The target was a bacterial DUF4911 domain-containing protein.

Target sequence: MNHQIPEKMTRMVFKVERKNINYIRNTLESYDGMALVRTLDPYKGLIEVYISPGCEKFIEELIEDLKNREGISFSKNDG

Starting nanobody (VHH), numbered sequentially along the chain: QWQLVESGGGLVQAGGSLRLSCTASGFTVSNNPMGWYRQTAGNEREWVAFILTSGSLYYADSVKGRFTISRDNAKNTVYLQMNSLKPEDTAVYYCATRRYGVSGSLSWGQGTPVTVSS

Modelled complex:
């Protein structure tokens, strides 16, 4: 990509509790075209969240709401 | 028992305006994310506008600058002010809320139809 990186989706990877994967997917995918959730490893609770350009703040606010209001654990998988 | 009741739909000429209302009962609009979706015949519902509990406002690209979501906490009501309407805005409009601790999916009202004539 020499002159631009247009329409590139932001990708985030999290470790979450297995029991919450469907709830998280349902929450984040309720807004058609804004985000897509893929399960990388259902046993380890690894998920990908792909966010459309321009939707990052909205999806991040939903994730913070899941964490702060509902107590759902999200860990970065850096390692 | 919770309920969402939409109203304000109707027939309007292109370039016109409508204000949709969504009155909630059984929960407080200020304590839950509230928003609007719309559905055209034969298509999936598409997101239009949302107001989060923080007060942050979000709009789909197709309606930015033309639609405004707001809420009136005293009336437990959320509004969608629709200006500069286009025939492409013709749809059944649904009020929606995210109910904490249920499925993560949105809960819906019964819808109010809007027709924008060309």
């Amino acid at each position: 990509m020499n002159h631009q990186i247009p329409e590139k989706m932001t990708r985030m990877v999290f470790k979450v509790e297995r029991k919450n994967i469907n709830y998280i997917r349902n929450t984040l995918e309720s807004y058609d075209g804004m985000a897509l959730v893929r399960t990388l490893d259902p046993y380890k609770g690894l998920i990908e969240v792909y966010i459309s350009p321009g939707c990052e703040k909205f999806i991040e606010e939903l994730i913070e709401d899941l964490k702060n209001r509902e107590g759902i654990s999200f860990s970065k998988n850096d390692g | 028992q919770w309920q969402l009741v939409e109203s304000g739909g109707g027939l309007v000429q292109a370039g016109g305006s409508l204000r949709l209302s969504c009155t909630a009962s059984g929960f407080t609009v200020s304590n839950n994310p509230m928003g609007w979706y719309r559905q055209t015949a034969g298509n999936e519902r598409e997101w239009v506008a949302f107001i989060l509990t923080s007060g942050s406002l979000y709009y789909a690209d197709s309606v930015k600058g033309r639609f405004t979501i707001s809420r009136d906490n005293a009336k437990n009501t959320v509004y969608l002010q629709m200006n500069s309407l286009k025939p492409e805005d013709t749809a059944v409009y649904y009020c929606a809320t995210r109910r904490y601790g249920v499925s993560g999916s949105l809960s819906w009202g019964q819808g109010t139809p809007v027709t924008v004539s060309s």

All structures and binding effects were computed with a model, and none was measured.

The first design changed the binder by S54→Y/Y58→S/G104→N. The predicted outcome for binding was a decline, and the starting nanobody remained the parent sequence. In its CDR2, S54 and Y58 had both hydrogen-bonded to target E61, and the Y58 ring had rested against target K57 and F58. G104 in CDR3 had only grazed the target. The variant could not be placed reliably. Losing the ring and disturbing the bonds to E61 were plausible causes, but the three substitutions could not be separated.

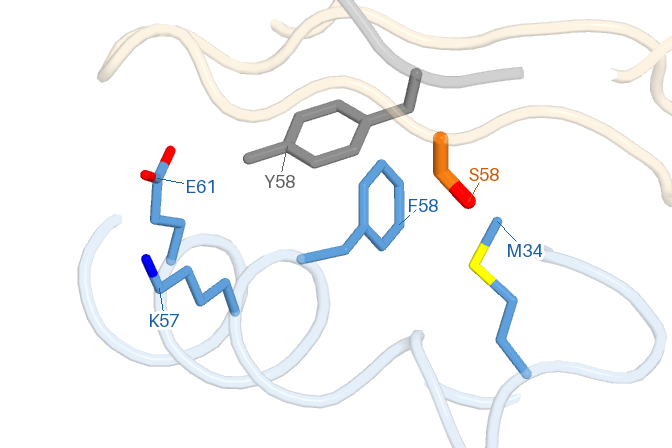
Y58→S near target M34, K57, F58 and E61, with the old side chain gray, the new one orange and target residues blue. In every panel, a dashed line is a polar contact in that particular model; a bond that most other predictions lack is treated as absent in the text.

Looked next at S103→G in CDR3. The prediction was reduced binding. S103 had hydrogen-bonded to target N26 through its backbone, which glycine could also do in principle. The model settled on no dependable arrangement for the variant, so the contacts left the decline unexplained.

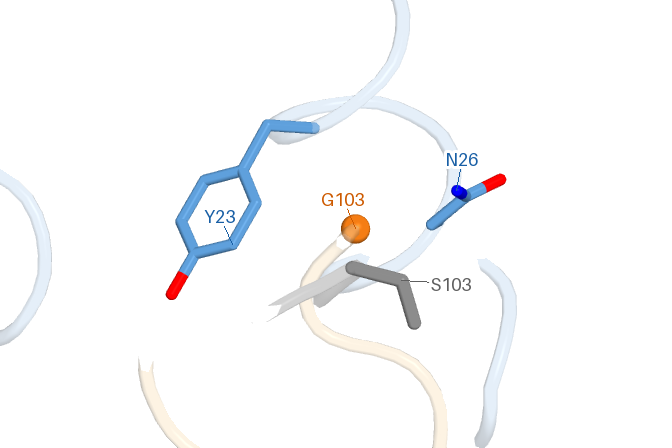
S103→G laid onto the parent's pose, beside target Y23 and N26.

S105→H in CDR3 had essentially no effect on predicted binding. Serine had brushed target N26 and S30, whereas the larger histidine lay against N26. Elsewhere, binder N31 lost its backbone hydrogen bond to target R69, so one contact may have offset the other. The substitution was not kept.

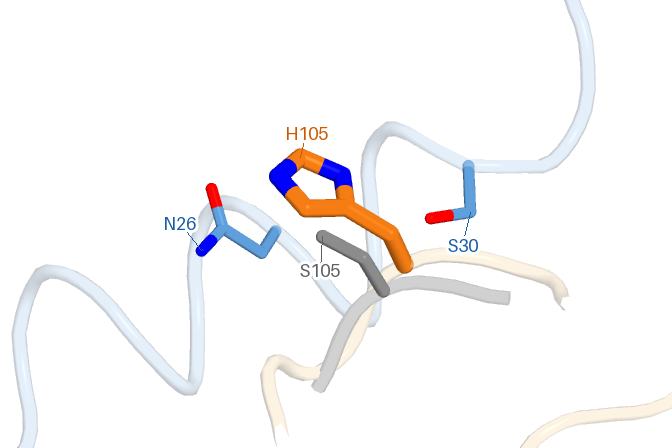
S105→H with target N26 and S30.

After N31→T/T53→S/S103→V, the binder was predicted to hold the target about as tightly as the parent sequence did. T31 in CDR1 preserved the backbone hydrogen bond to target R69, and position 53 in CDR2 stayed in marginal contact with target D65. V103 gave up the backbone bond to target N26 and only skimmed Y23 and N26. That bond seemed dispensable in this combination, and the parent sequence was retained.

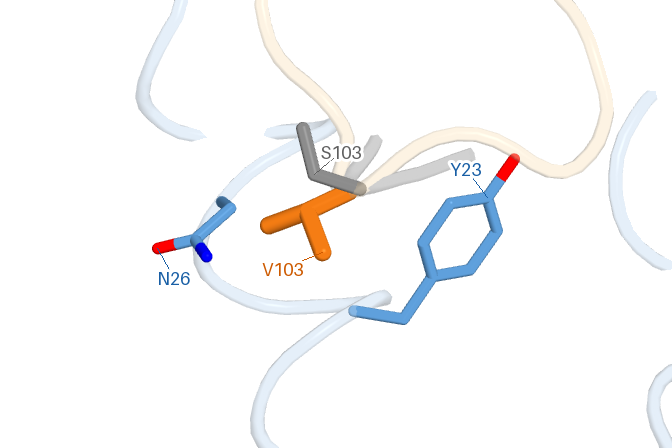
S103→V with target Y23 and N26.

P33→N in CDR1 pushed predicted binding upward. Proline had made no consistent contact, while asparagine lightly touched target Y31, L62 and D65. Such faint contacts hardly explained the gain. Replacing proline frees the backbone and here added a polar amide near D65, either of which may have helped the loop settle against the target helix. N33 became part of the parent sequence.

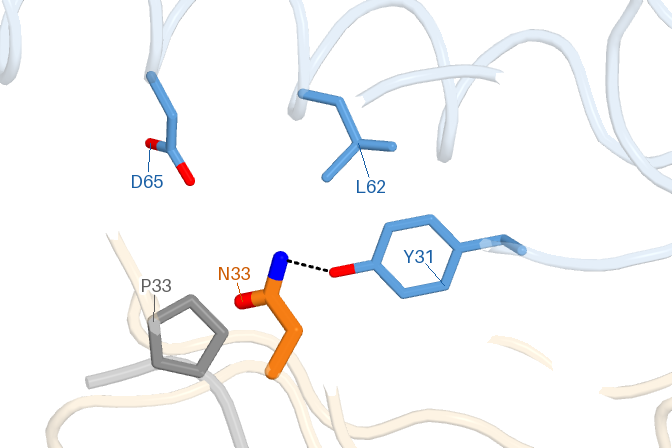
P33→N facing target Y31, L62 and D65.

Against the new parent sequence, the R98→I design lost heavily on predicted affinity. In CDR3, R98 had hydrogen-bonded to target T27 and lain along T27 and Y31. No trustworthy pose emerged with isoleucine. Being short, branched and nonpolar, it probably could replace neither the reach of arginine nor its charged, hydrogen-bonding tip.

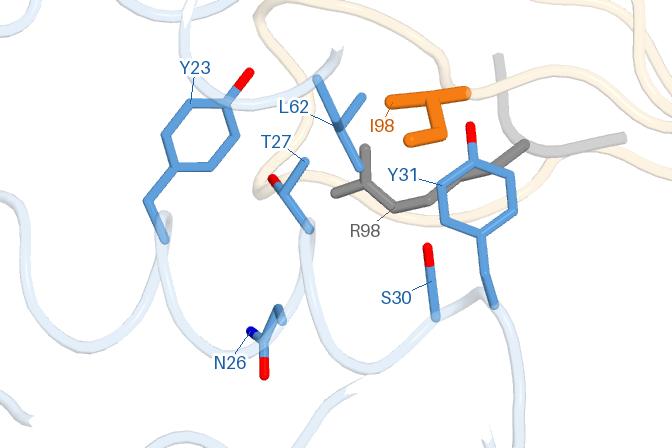
R98→I among target Y23, N26, T27, S30, Y31 and L62.

The binder was then given F50→V/Y100→D/L106→V, and the computed outcome was a decline. F50 in CDR2 had covered target Y31, M34 and F58. In CDR3, Y100 had leaned on target R69 and E70, and L106 on target S30 and Y31. The new contacts were too uncertain to read. The two valines removed nonpolar surface around Y31, and aspartate may have been repelled by E70, but no single substitution could be blamed.

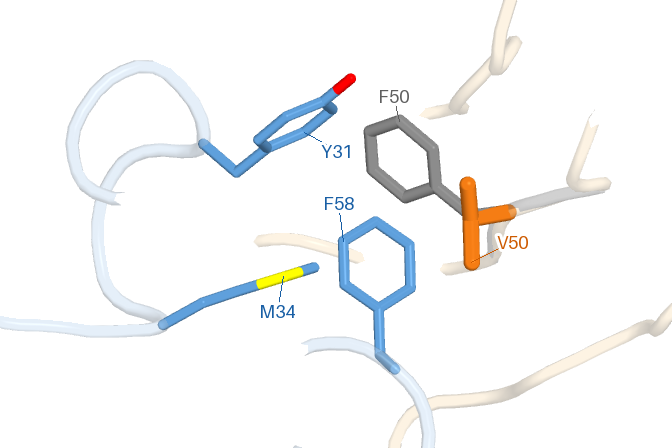
F50→V superimposed on the parent's pose, with target Y31, M34 and F58.

Examined S56→F/R98→W/L106→F. The model called for greatly reduced binding. S56 in CDR2 had hydrogen-bonded to target E61, which a phenylalanine side chain cannot do. R98 and L106 had shared the target surface formed by T27, S30 and Y31, where two bulky rings might have been hard to fit. With no reliable structure for the variant, both explanations remained inferences.

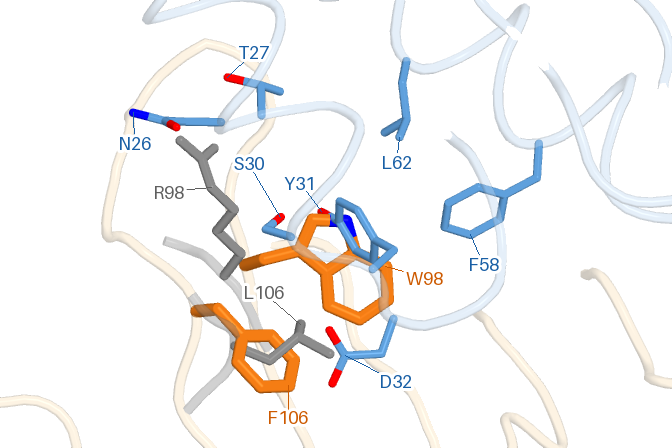
R98→W and L106→F laid onto the parent's pose, with target residues including T27, S30, Y31 and D32.

L52→F/Y100→A/S103→G left predicted binding about unchanged. In CDR2, F52 kept leucine's contacts with target F58 and E61 and also reached L62. A100 lost the tyrosine's packing against target R69 and E70, and binder R98 lost its hydrogen bond to target T27. G103 traded a contact with target Y23 for a backbone bond to N26, so a glycine that had hurt on its own was tolerated in this setting. Gains and losses may have cancelled, and none of the three was carried forward.

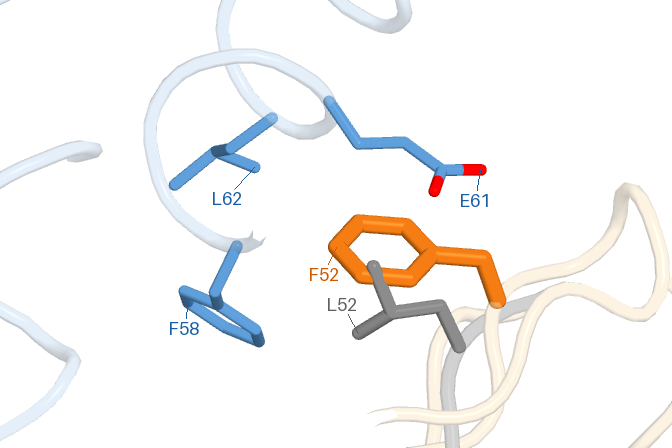
L52→F beside target F58, E61 and L62.

With Y58→R, the binder was expected to hold on far more loosely than the parent sequence. Tyrosine had spread its ring over target K57, F58 and E61 while hydrogen-bonding to E61. Arginine could in principle pair with that glutamate, yet the model found no convincing placement. The likely costs were the missing aromatic face and a positive charge brought near target K57.

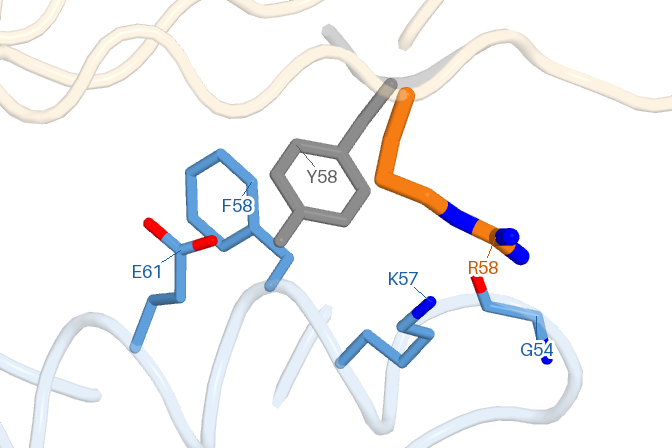
Y58→R overlaid on the parent's pose, near target G54, K57, F58 and E61.

F50→V/R98→V/G101→R moved computed binding downward. The valines shortened two binder side chains that had both rested on target Y31, and one removed the hydrogen bond to target T27. G101 in CDR3 had been just within reach of target Y23 and E70, but arginine there did not rescue the combination. The pose was uncertain, and the individual effects stayed unresolved.

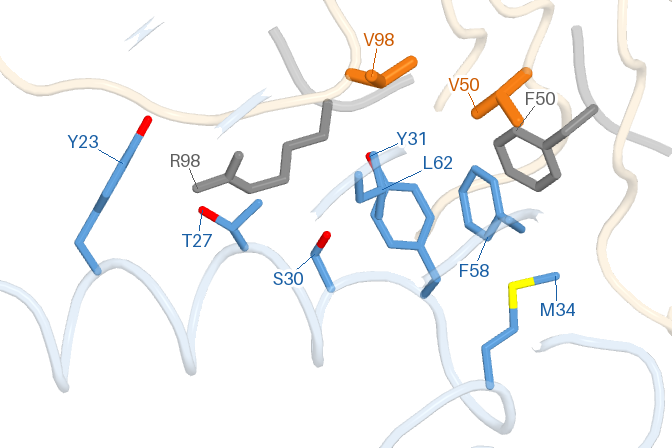
R98→V and F50→V with target residues including T27, Y31, M34 and F58.

Compared with the parent sequence, the Y58→W design lost on modelled affinity. Tryptophan still lay against target K57 and F58, but both the packing and the hydrogen bond with E61 disappeared. The loss was smaller than with arginine, which suggested that an aromatic ring did part of the job and that tyrosine's shape and hydroxyl did the rest. Y58 stayed.

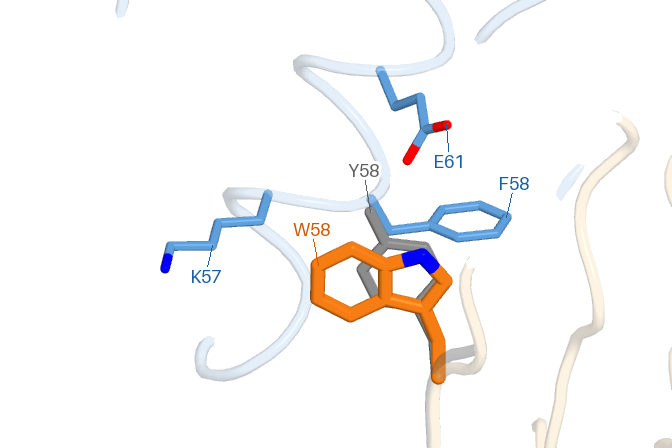
Y58→W against target K57, F58 and E61.

The binder next received L52→F/T53→S/R98→K. The predicted result was an improvement, and all three entered the parent sequence. F52 again added target L62 to its contacts, and S53 kept the hydrogen bond to target R69 that threonine had made in the parent. K98 stayed against target T27 but no longer hydrogen-bonded to it or lay on Y31, instead forming a hydrogen bond to Y23 and a salt bridge with E70. Binder N33 also gained a hydrogen bond to target D65. Unlike isoleucine, valine or tryptophan, lysine preserved a long, flexible, positive side chain at position 98, though its share of the gain was not isolated.

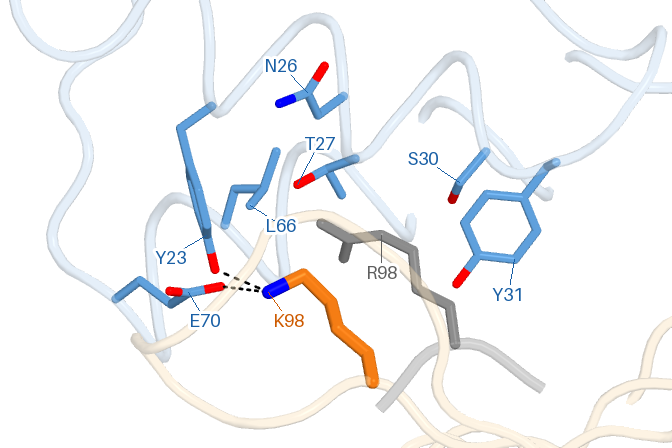
R98→K with target residues including Y23, T27, Y31 and E70.

Looked at the reversion F52→L, which was predicted to do little to binding. Leucine held target F58 and E61 but fell short of L62. Binder Y58 also stopped packing against target E61, and binder K98 against target T27. The tie suggested that the phenylalanine was not the main source of the preceding gain, pointing to K98, S53 or both. The parent sequence kept F52.

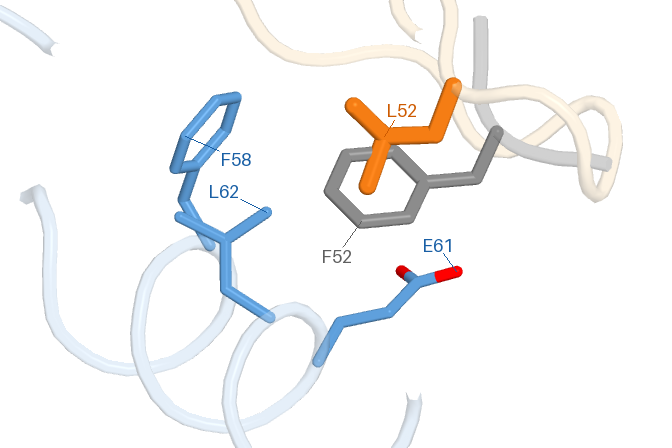
F52→L beside target F58, E61 and L62.

F52→N sharply weakened predicted binding. Asparagine hydrogen-bonded to target E61 but gave up the packing across F58, E61 and L62. Binder N33 lost its bond to target D65 and binder Y58 its packing against E61, although binder F50 picked up target M34. Since leucine had been tolerated, the position appeared to need nonpolar bulk, for which one more hydrogen bond was a poor exchange.

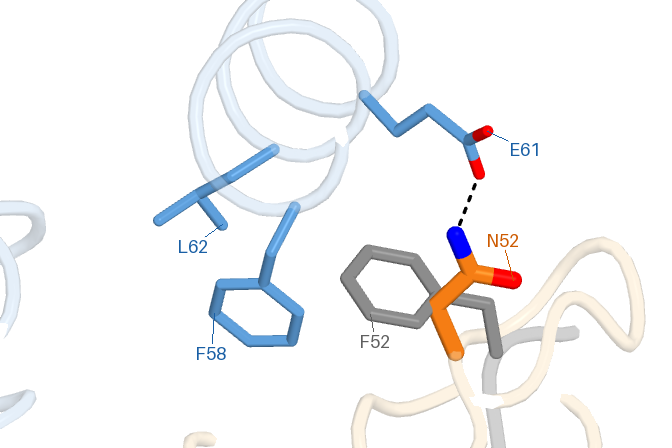
F52→N beside target F58, E61 and L62.

After F50→M, the modelled binder held on about as tightly as the parent sequence. Methionine reached the same target rings, Y31 and F58, so a flexible nonpolar chain seemed able to stand in for phenylalanine. Binder framework residue W47 gained contact with target Y31 as binder L106 lost it, and K98 came away from target T27. F50 was retained.

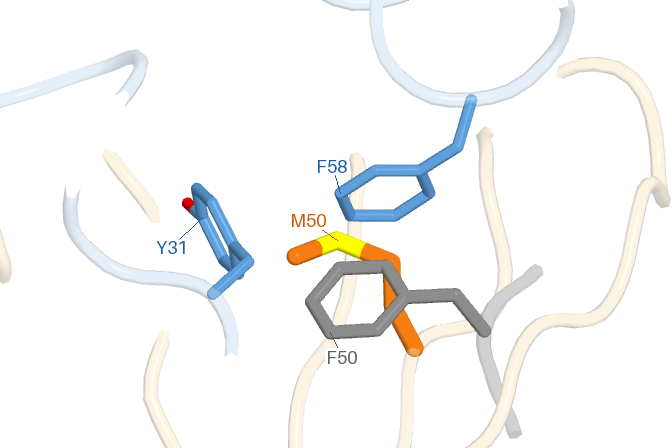
F50→M with target Y31 and F58.

F50→L sent predicted binding downward and was not kept. Leucine maintained the contact with target F58 but lost Y31, as did binder L106. Methionine had also cost that L106 contact without a penalty, so the difference probably lay in the shorter, branched leucine failing to span both target rings.

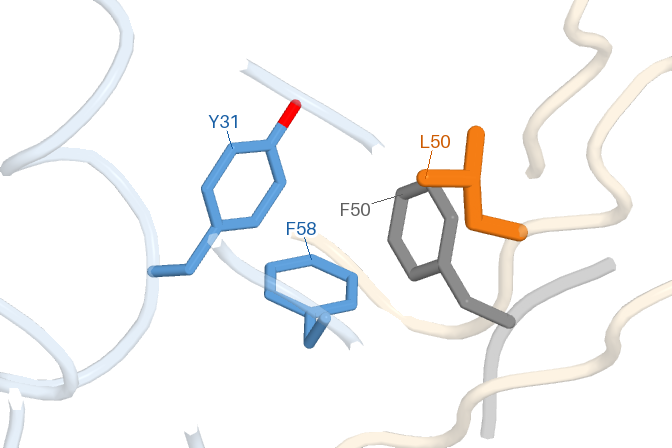
F50→L with target Y31 and F58.

Against the parent sequence, the Y100→R design won on predicted affinity and was carried forward. Tyrosine had rested only on target R69, whereas arginine lay along R69 and E70 and formed salt bridges with D65 and E70. Pairing with two carboxylates apparently outweighed the nearby positive charge of R69. Binder N31 and S53 lost their hydrogen bonds to R69, with S53 turning to D65. Binder S56 gained packing against target E61, and K98 lost its bond to target Y23 while gaining contact with S30.

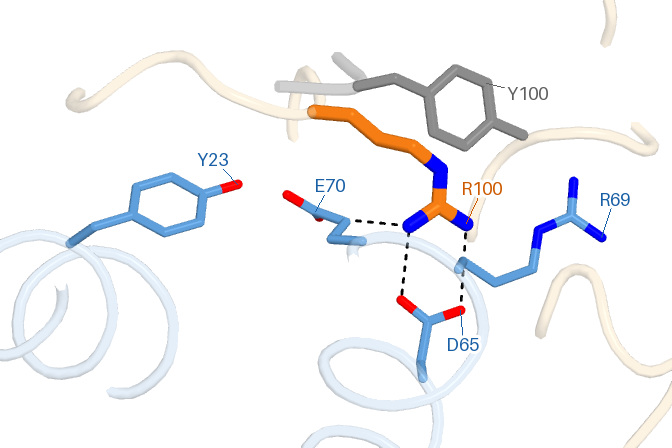
Y100→R among target Y23, D65, R69 and E70.

The best design carried P33→N/L52→F/T53→S/R98→K/Y100→R. It was predicted to bind far better than the starting nanobody, with moderate confidence in the modelled interface.

Final sequence: QWQLVESGGGLVQAGGSLRLSCTASGFTVSNNNMGWYRQTAGNEREWVAFIFSSGSLYYADSVKGRFTISRDNAKNTVYLQMNSLKPEDTAVYYCATKRRGVSGSLSWGQGTPVTVSS

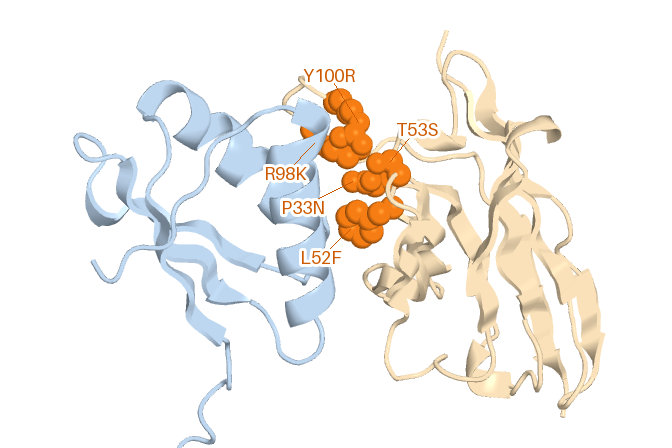
The final complex, with the target pale blue, the binder pale orange and side chains that differ from the start as orange spheres.

Overall, the predictions favored a binder that covered target Y31 and F58 with large nonpolar side chains from CDR2. Position 50 did best when it reached both rings, as phenylalanine and methionine did. Position 52 suited phenylalanine or leucine, and position 58 suited tyrosine, which combined packing with a hydrogen bond to target E61. Small polar residues bordered this patch, with binder S54 and S56 bonding to target E61, and N33 and S53 to target D65. In CDR3, the predictions favored long, positive side chains: lysine or arginine at 98, along the target surface from T27 to Y31, and arginine at 100, bridging target D65 and E70. They argued against shorter, branched residues at 50, a small polar residue at 52, replacing the tyrosine at 58, and nonpolar residues at 98.